Designing a minibinder against polyketide cyclase

Target, polyketide cyclase: MLHAFDESATIAGDLDAIWRTVSDVAGWSTWDPHVLESGTDTPFEVGGGGWTISRIVKGRRSYFKLVEVDPGRGYTTESPMPLGKMLIINKYEQAGPGLVKLSRRVEVHGGFAPVYGFFWAKAFQADTRATFEELGREIKLRATRAETSR

Starting binder: SEHERRAREKLELMAGFLRRAAAYVERYQAEMRNGGSMSGEQRAARRREFAERLEDIAIAYAQMVEILLAHLRSQ

A model of the two together, with the target as the first chain:
């Protein structure tokens, strides 16, 4: 069984700025409206991981593993789901001067997939669009902080 | 009505999930009956995994119940 969706957006920014922001797992909860809490004890590389408490599935930590990391270009997380797993596949590519295309594919595999598709998928898809918007804002804020600190 | 149709769809999906969860429990029981070659350590590890997956199932179902109840209250 499989439920999947794709979202994309083009935002102002550069690949290095995006990478520094998305690979900062502890920082996700400060800007990503989907993430209420987040943390990690490992480097951002294959075999590493972390945890989140999401806006949609509140109340406990969801742990993830990093199963693909392409620095500056993307990463994939794998998380346990009831009767299966979820993959979140993130890709970043230059779309022009000062513009980056963000892409996310979410895949829910196993016996939870039909239920996830009906009960949760639209909310996470909307949250993903909001995540992309807030990533654009966070990159600008970090650039301003870096300039002010110099 | 559309409200009643959406409630029925939720219930049908919830029933399917419960059937698959029941099948998962039955597979575990069969594994533990037929796993006479498993070490005590292997049995303990499988039991811990099963407990974690049961908790995941229970939490998901409770959330589906919350969503269904919110839908019913909205009319």
């Amino acid at each position: 069984m499989l439920h999947a969706f794709d979202e994309s957006a083009t935002i102002a920014g550069d690949l290095d700025a995006i990478w520094r922001t998305v690979s900062d797992v502890a920082g996700w909860s400060t800007w990503d409206p989907h993430v209420l809490e987040s943390g990690t004890d490992t480097p951002f590389e294959v075999g590493g991981g972390g945890w989140t408490i999401s806006r949609i599935v509140k109340g406990r930590r969801s742990y993830f593993k990093l199963v693909e990391v392409d620095p500056g270009r993307g990463y994939t997380t794998e998380s346990p789901m009831p009767l299966g797993k979820m993959l979140i596949i993130n890709k970043y590519e230059q779309a022009g001067p000062g513009l980056v295309k963000l892409s996310r594919r979410v895949e829910v595999h196993g016996g939870f997939a039909p239920v996830y598709g009906f009960f949760w998928a639209k909310a996470f898809q909307a949250d993903t669009r909001a995540t992309f918007e807030e990533l654009g804002r966070e990159i600008k804020l970090r650039a301003t902080r870096a300039e002010t600190s110099r | 009505s559309e409200h009643e149709r959406r409630a029925r769809e939720k219930l049908e999906l919830m029933a399917g999930f419960l059937r698959r969860a029941a099948a998962y429990v039955e597979r575990y029981q069969a594994e533990m009956r037929n796993g006479g070659s498993m070490s005590g350590e292997q049995r303990a590890a499988r039991r811990r995994e099963f407990a974690e997956r049961l908790e995941d199932i229970a939490i998901a179902y409770a959330q589906m119940v919350e969503i269904l109840l919110a839908h019913l209250r909205s009319q």

Every structure and outcome here reflects how a prediction model sees the interface, and none comes from a laboratory measurement.

1. What happens when the starting binder, the first baseline, receives Ile57Glu? Ile57 sits on helix 2 and rests against Leu83 in a target loop. Result: A large predicted loss, so the baseline stands. The variant has no reliable placement on the target. A likely reason is that a charged carboxylate gives up water at a high cost beside a nonpolar leucine.

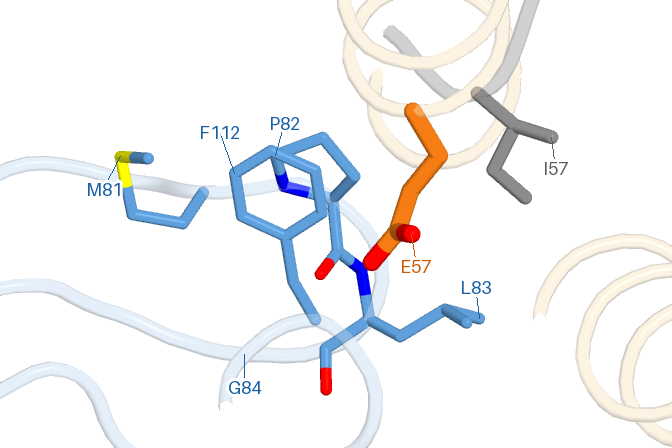
Ile57Glu laid onto the baseline pose near target Pro82, Leu83 and Phe112, with the old side chain gray, the new one orange and target residues blue. Dashes in these pictures mark polar contacts in a single prediction; only those that persist from model to model count as bonds in the text.

2. How do Ala21Ser, Met64Gln and Ile67Gln fare together? Ala21 on helix 1 grazes target Leu83. On helix 2, Met64 and Ile67 both lie against target Phe119 and Trp120, and Met64 also meets target Val115. Result: The predicted loss is large, and the changes are dropped. No dependable binding arrangement emerges. Polar amides probably cover this aromatic patch poorly, though no single change can be blamed.

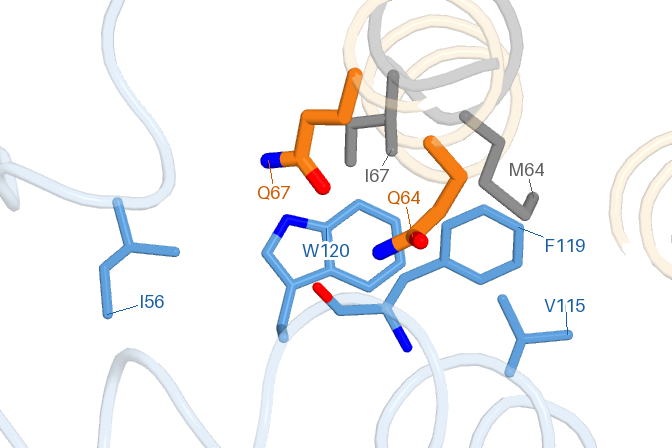
Met64Gln and Ile67Gln laid onto the baseline pose near target Val115, Phe119 and Trp120.

3. What follows from Lys10Tyr, Arg20Ala and Gln63Leu? On helix 1, Lys10 lies along target Phe118 and Phe119, while Arg20 touches target Met1 and Gly111 and hydrogen bonds to the latter's backbone. Gln63 on helix 2 meets target Trp120. Result: A predicted loss leaves the baseline in place. The new contacts are too uncertain to describe. Alanine cannot supply arginine's hydrogen bond, which may contribute, but the three effects are entangled.

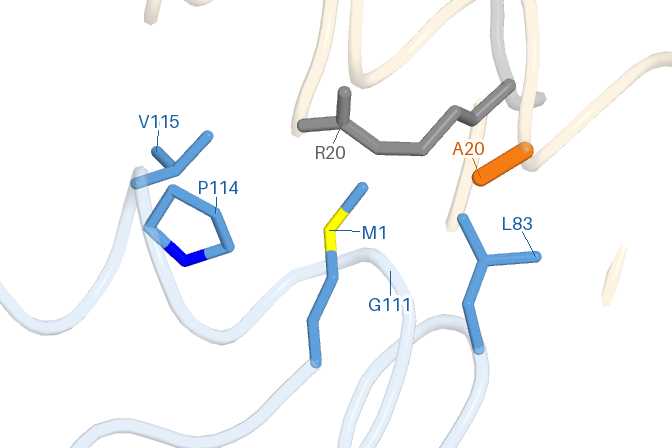
Arg20Ala with target Met1, Leu83 and Gly111.

4. What does Asp56Ser do? Asp56 on helix 2 forms a salt bridge with target Arg60 and leans on target Pro82. Result: It brings a predicted gain and becomes the baseline. Ser56 only brushes target Arg60, Met81 and Pro82, but binder Arg53 now hydrogen bonds to the backbone of target Met81 and Gly84. Removing a nearby negative charge may free Arg53 to reach that loop, outweighing the lost salt bridge.

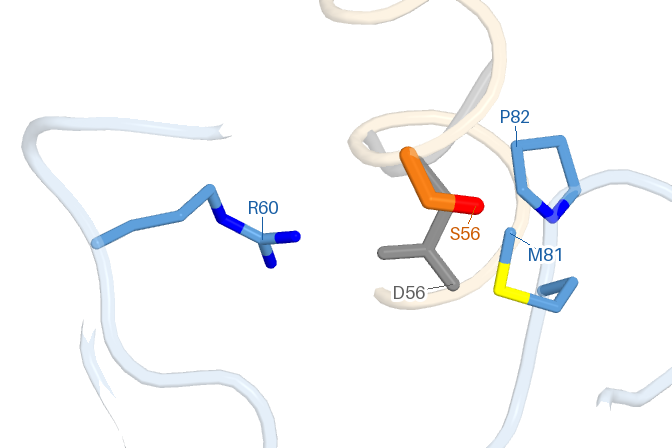
Asp56Ser beside target Arg60, Met81 and Pro82.

5. What if Tyr24Lys, Ser56Thr and Ile57Gln are combined? Tyr24 on helix 1 and Ile57 on helix 2 both contact target Leu83, and Ile57 also meets target Pro82. Binder Ser56 skims target Arg60, Met81 and Pro82. Result: This variant is set aside after a large predicted loss, with no settled position on the target. Two partners of target Leu83 become more polar at once, which plausibly strips that leucine of hydrophobic cover. The threonine's role is unknown.

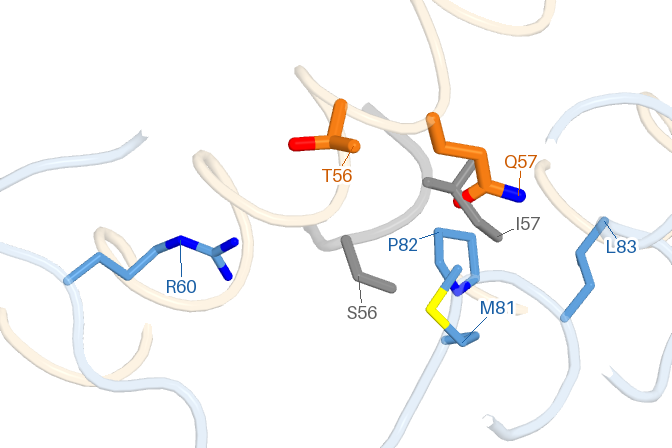
Ile57Gln and Ser56Thr near target Arg60, Met81, Pro82 and Leu83.

6. How does the design respond to Glu9Gln? Glu9, early in helix 1, rests on Phe118 in a target helix. Result: A predicted gain, and Gln9 joins Ser56 in the baseline. Glutamine touches the same ring, so the contacts alone do not explain the difference. A neutral amide may simply be easier to place beside an aromatic surface than a carboxylate of similar shape.

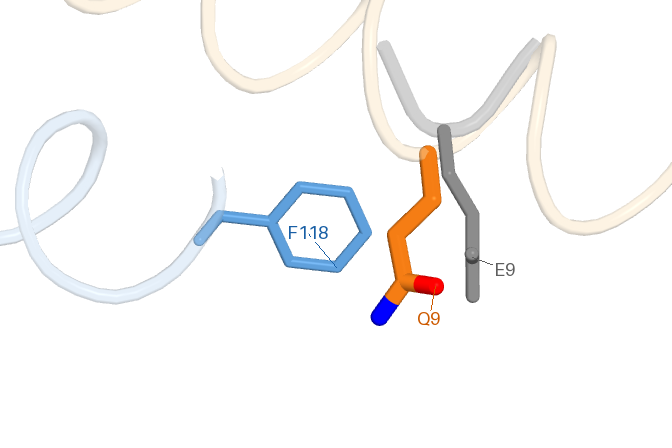
Glu9Gln next to target Phe118.

7. What does Gln63Leu do alone? Gln63 on helix 2 lies against target Trp120. Result: The outcome is a predicted loss, and glutamine stays. Leucine still meets the tryptophan, and binder Ala60 picks up target Pro82. However, binder Met14 parts from target Phe119, and binder Ile57 from target Pro82. The branched side chain may shift how the helices sit, so that added hydrophobicity here costs packing elsewhere.

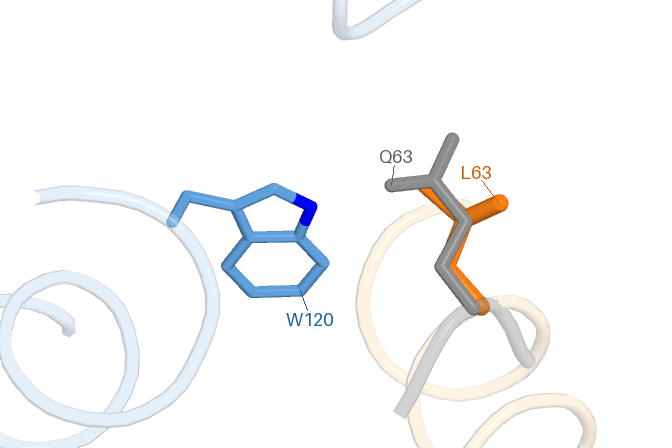
Gln63Leu next to target Trp120.

8. Where do Met14Gln, Ser56Ala and Ala60Tyr lead? Met14 on helix 1 contacts target Phe119. On helix 2, Ser56 grazes target Pro82 and Ala60 sits against target Phe112. Result: They give a large predicted loss and are discarded. The binder cannot be placed with confidence. Tyrosine may be too bulky for alanine's space, and glutamine may suit a phenyl ring less well than methionine, but neither idea is tested separately.

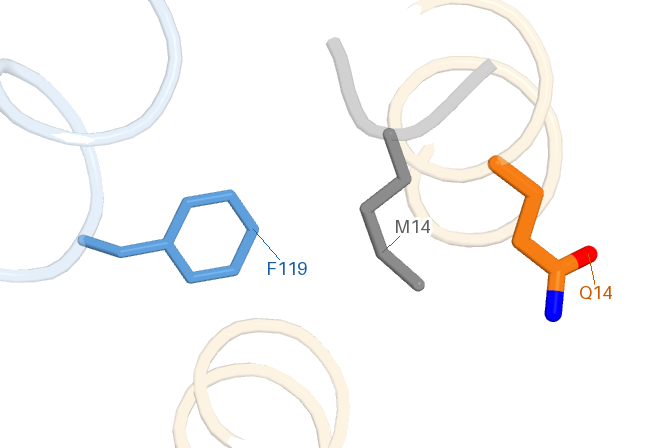
Met14Gln laid onto the baseline pose beside target Phe119.

9. What comes of Lys10Glu, Phe17Met and Ile59Asp? On helix 1, Lys10 meets target Phe118 and Phe119, and Phe17 nestles among target Pro82, Leu83, Phe112 and Val115. Ile59 on helix 2 touches target Arg60. Result: The baseline is kept, as the predicted loss is large and no trustworthy complex forms in the model. Removing a ring from a hydrophobic cluster and putting an acid beside two phenylalanines are both plausible causes.

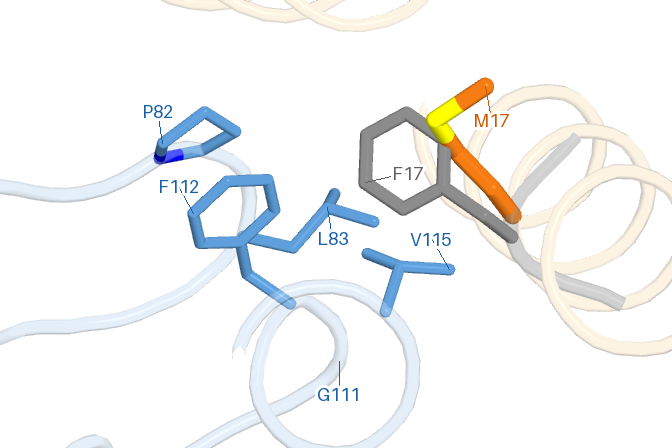
Phe17Met laid onto the baseline pose among target Pro82, Leu83, Phe112 and Val115.

10. How does a variant with Arg20Gln, Glu55Gln and Ala60Ser compare? Binder Arg20 touches target Met1 and bonds to the backbone of target Gly111. On helix 2, Glu55 has a salt bridge with target Arg60 in this baseline, and Ala60 meets target Phe112. Result: It shows a large predicted loss and goes no further. Its docking is uncertain. The changes shorten a hydrogen bond donor, remove a charge pair and put a hydroxyl beside a ring, and any of these could contribute.

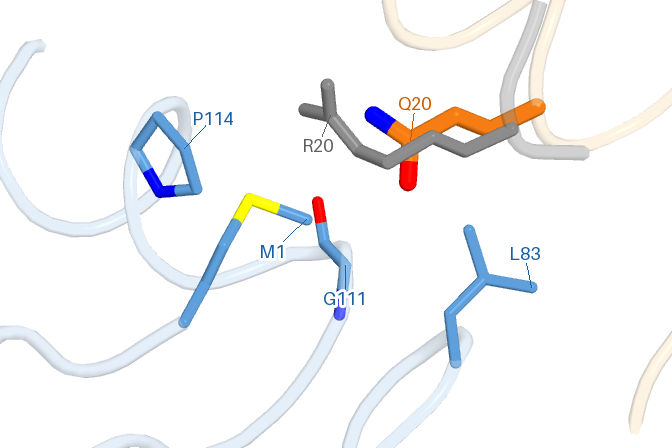
Arg20Gln with target Met1, Leu83, Gly111 and Pro114.

11. What is the effect of Lys10Glu, Glu55Gln and Ser56Val? Binder Lys10 lies across target Phe118 and Phe119, Glu55 pairs with target Arg60, and Ser56 lightly touches target Pro82. Result: A large predicted loss rules the set out, and no clear binding mode remains. Variant 9 shares Lys10Glu, suggesting that an acid suits these rings poorly, although other changes accompany it both times.

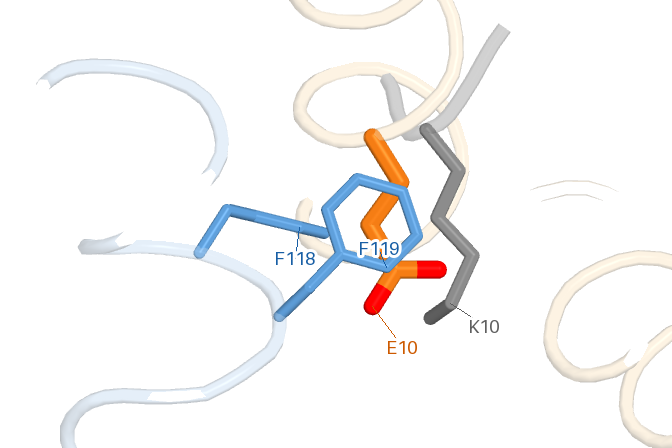
Lys10Glu laid onto the baseline pose beside target Phe118 and Phe119.

12. What happens with Ile59Glu? Ile59 on helix 2 rests against Arg60 in a target loop. Result: The prediction is essentially unchanged, so isoleucine remains. Glu59 keeps the contact and adds a salt bridge to that arginine. Binder Ala60 also reaches target Pro82, and binder Gln63 hydrogen bonds to target Trp120. The extra contacts bring no clear benefit, perhaps because the polar ones only repay the cost of displacing water.

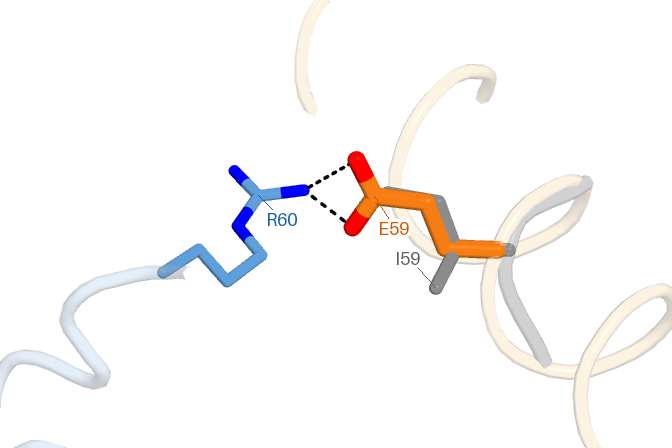
Ile59Glu next to target Arg60.

13. How does Arg20Ser fare? Arg20 on helix 1 contacts target Met1 and Gly111, hydrogen bonding to the glycine's backbone. Result: Arginine is retained, since the variant shows a predicted loss. Ser20 makes only glancing contact with target Met1, Leu83 and Gly111, and the hydrogen bond is gone. Serine can donate such a bond but appears too short to span this gap.

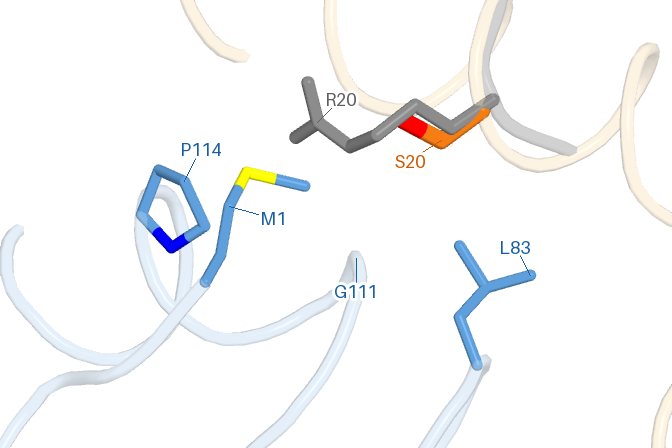
Arg20Ser with target Met1, Leu83, Gly111 and Pro114.

14. What does Ser56Arg do? Ser56 on helix 2 just brushes target Pro82. Result: Neither a gain nor a loss is predicted, and serine stays. Arg56 lies against target Pro80 and Pro82, while binder Gln63 loses contact with target Trp120, so the effects may cancel. With a long side chain tolerated here, the gain in variant 4 more likely comes from removing aspartate's charge than from making room.

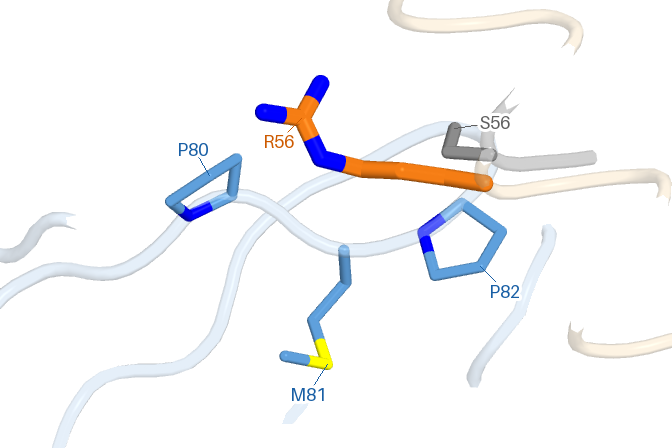
Ser56Arg beside target Pro80, Met81 and Pro82.

15. What follows from Leu13Asn? Leu13 on helix 1 sits against Pro114 and Phe118, both in a helical stretch of the target. Result: This single change causes a large predicted loss and is dropped. The model finds no convincing fit. Asparagine is branched like leucine but smaller and polar, so the likely requirement here is a nonpolar surface to cover the two rings.

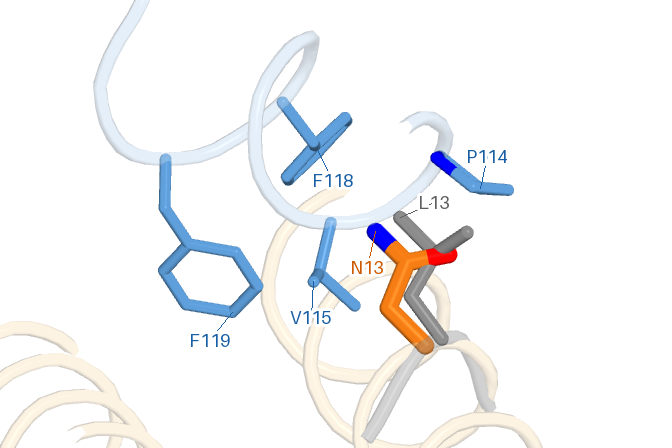
Leu13Asn laid onto the baseline pose near target Pro114, Val115, Phe118 and Phe119.

16. What if the change is Arg20Trp? In the baseline, Arg20 extends from helix 1 to target Met1 and bonds to the backbone of target Gly111. Result: The predicted loss is large, the binder's position is unresolved, and arginine stays. A rigid indole probably cannot follow arginine's path to the backbone and may crowd the loop. Together with Arg20Ser, this suggests a need for reach, flexibility and a hydrogen bond donor.

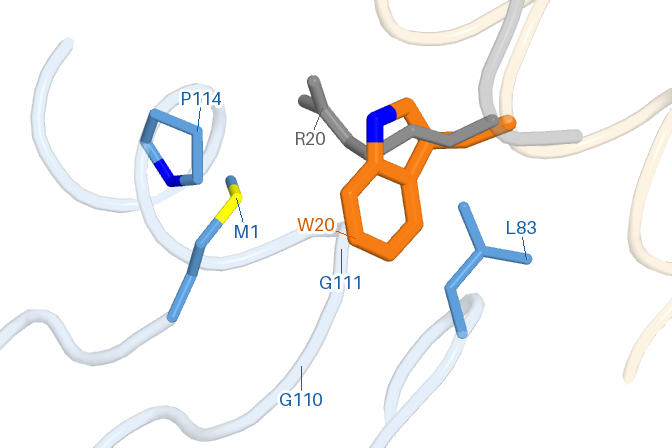
Arg20Trp with target Met1, Leu83, Gly110 and Gly111.

17. How do Lys10Met, Ala51Arg and Glu55Asp perform together? Lys10 on helix 1 contacts target Phe118 and Phe119. On helix 2, Ala51 has no persistent target partner, and Glu55 forms a salt bridge with target Arg60. Result: A predicted gain carries all three into the baseline. Met10 lies on the same two rings, while neither Arg51 nor Asp55 keeps a target contact. Methionine offers a flexible chain without lysine's charge, which may suit the aromatic patch, but the gain belongs to the set as a whole.

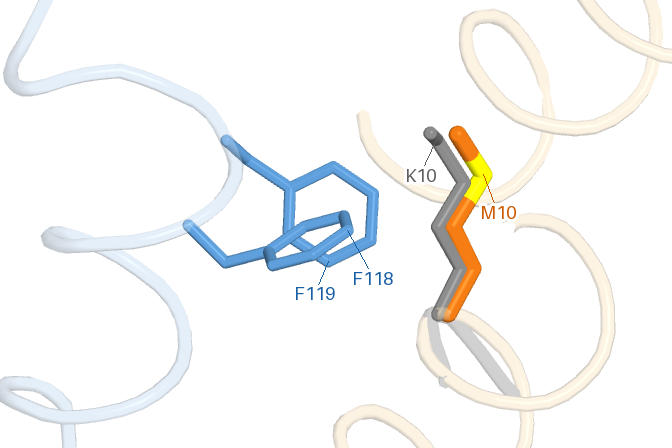
Lys10Met beside target Phe118 and Phe119.

18. What comes of Leu68Phe? Leu68 lies toward the end of helix 2 and makes no lasting contact with the target. Result: The variant is predicted to be about level with the baseline, which keeps leucine. Phe68 also finds no regular partner on the target, which probably explains why the added ring matters so little.

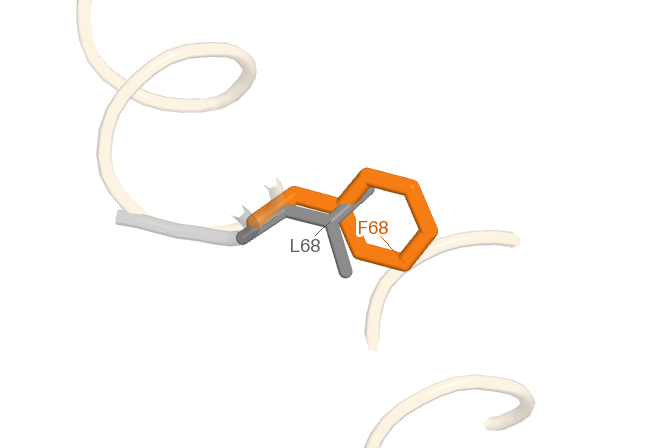
Leu68Phe, with no target residue close enough to be drawn.

The best design overall is variant 17, which carries Glu9Gln, Lys10Met, Ala51Arg, Glu55Asp and Asp56Ser. It shows a large predicted gain over the starting binder, and its interface is modelled with confidence.

Final binder: SEHERRARQMLELMAGFLRRAAAYVERYQAEMRNGGSMSGEQRAARRREFRERLDSIAIAYAQMVEILLAHLRSQ

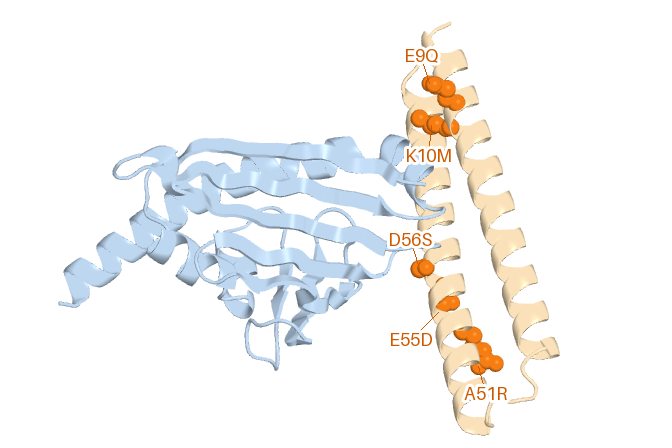
The whole final complex, with the target pale blue, the binder pale orange and side chains that differ from the start as orange spheres.

What does this target want from a binder? The predictions favor nonpolar cover for two neighboring surfaces. Binder Met10, Leu13, Met14, Met64 and Ile67 cover the target's helical patch of Pro114, Val115, Phe118, Phe119 and Trp120. Binder Phe17, Tyr24, Ile57 and Ala60 gather around target Pro82, Leu83 and Phe112. The evidence for hydrophobic side chains is clearest at binder positions 13 and 57, where single changes test it. The case for a ring at 17 and a small residue at 60 rests on combined changes.

Around this core, the predictions favor glutamine at binder positions 9 and 63, serine or arginine over aspartate at 56, and arginine at 20, which, like binder Arg53, hydrogen bonds to the target's backbone. Salt bridges to target Arg60 appear optional. The things to avoid are polar replacements in the hydrophobic core, acids beside target Leu83 or Phe118, leucine at binder position 63, and a short or rigid, bulky substitute for binder Arg20.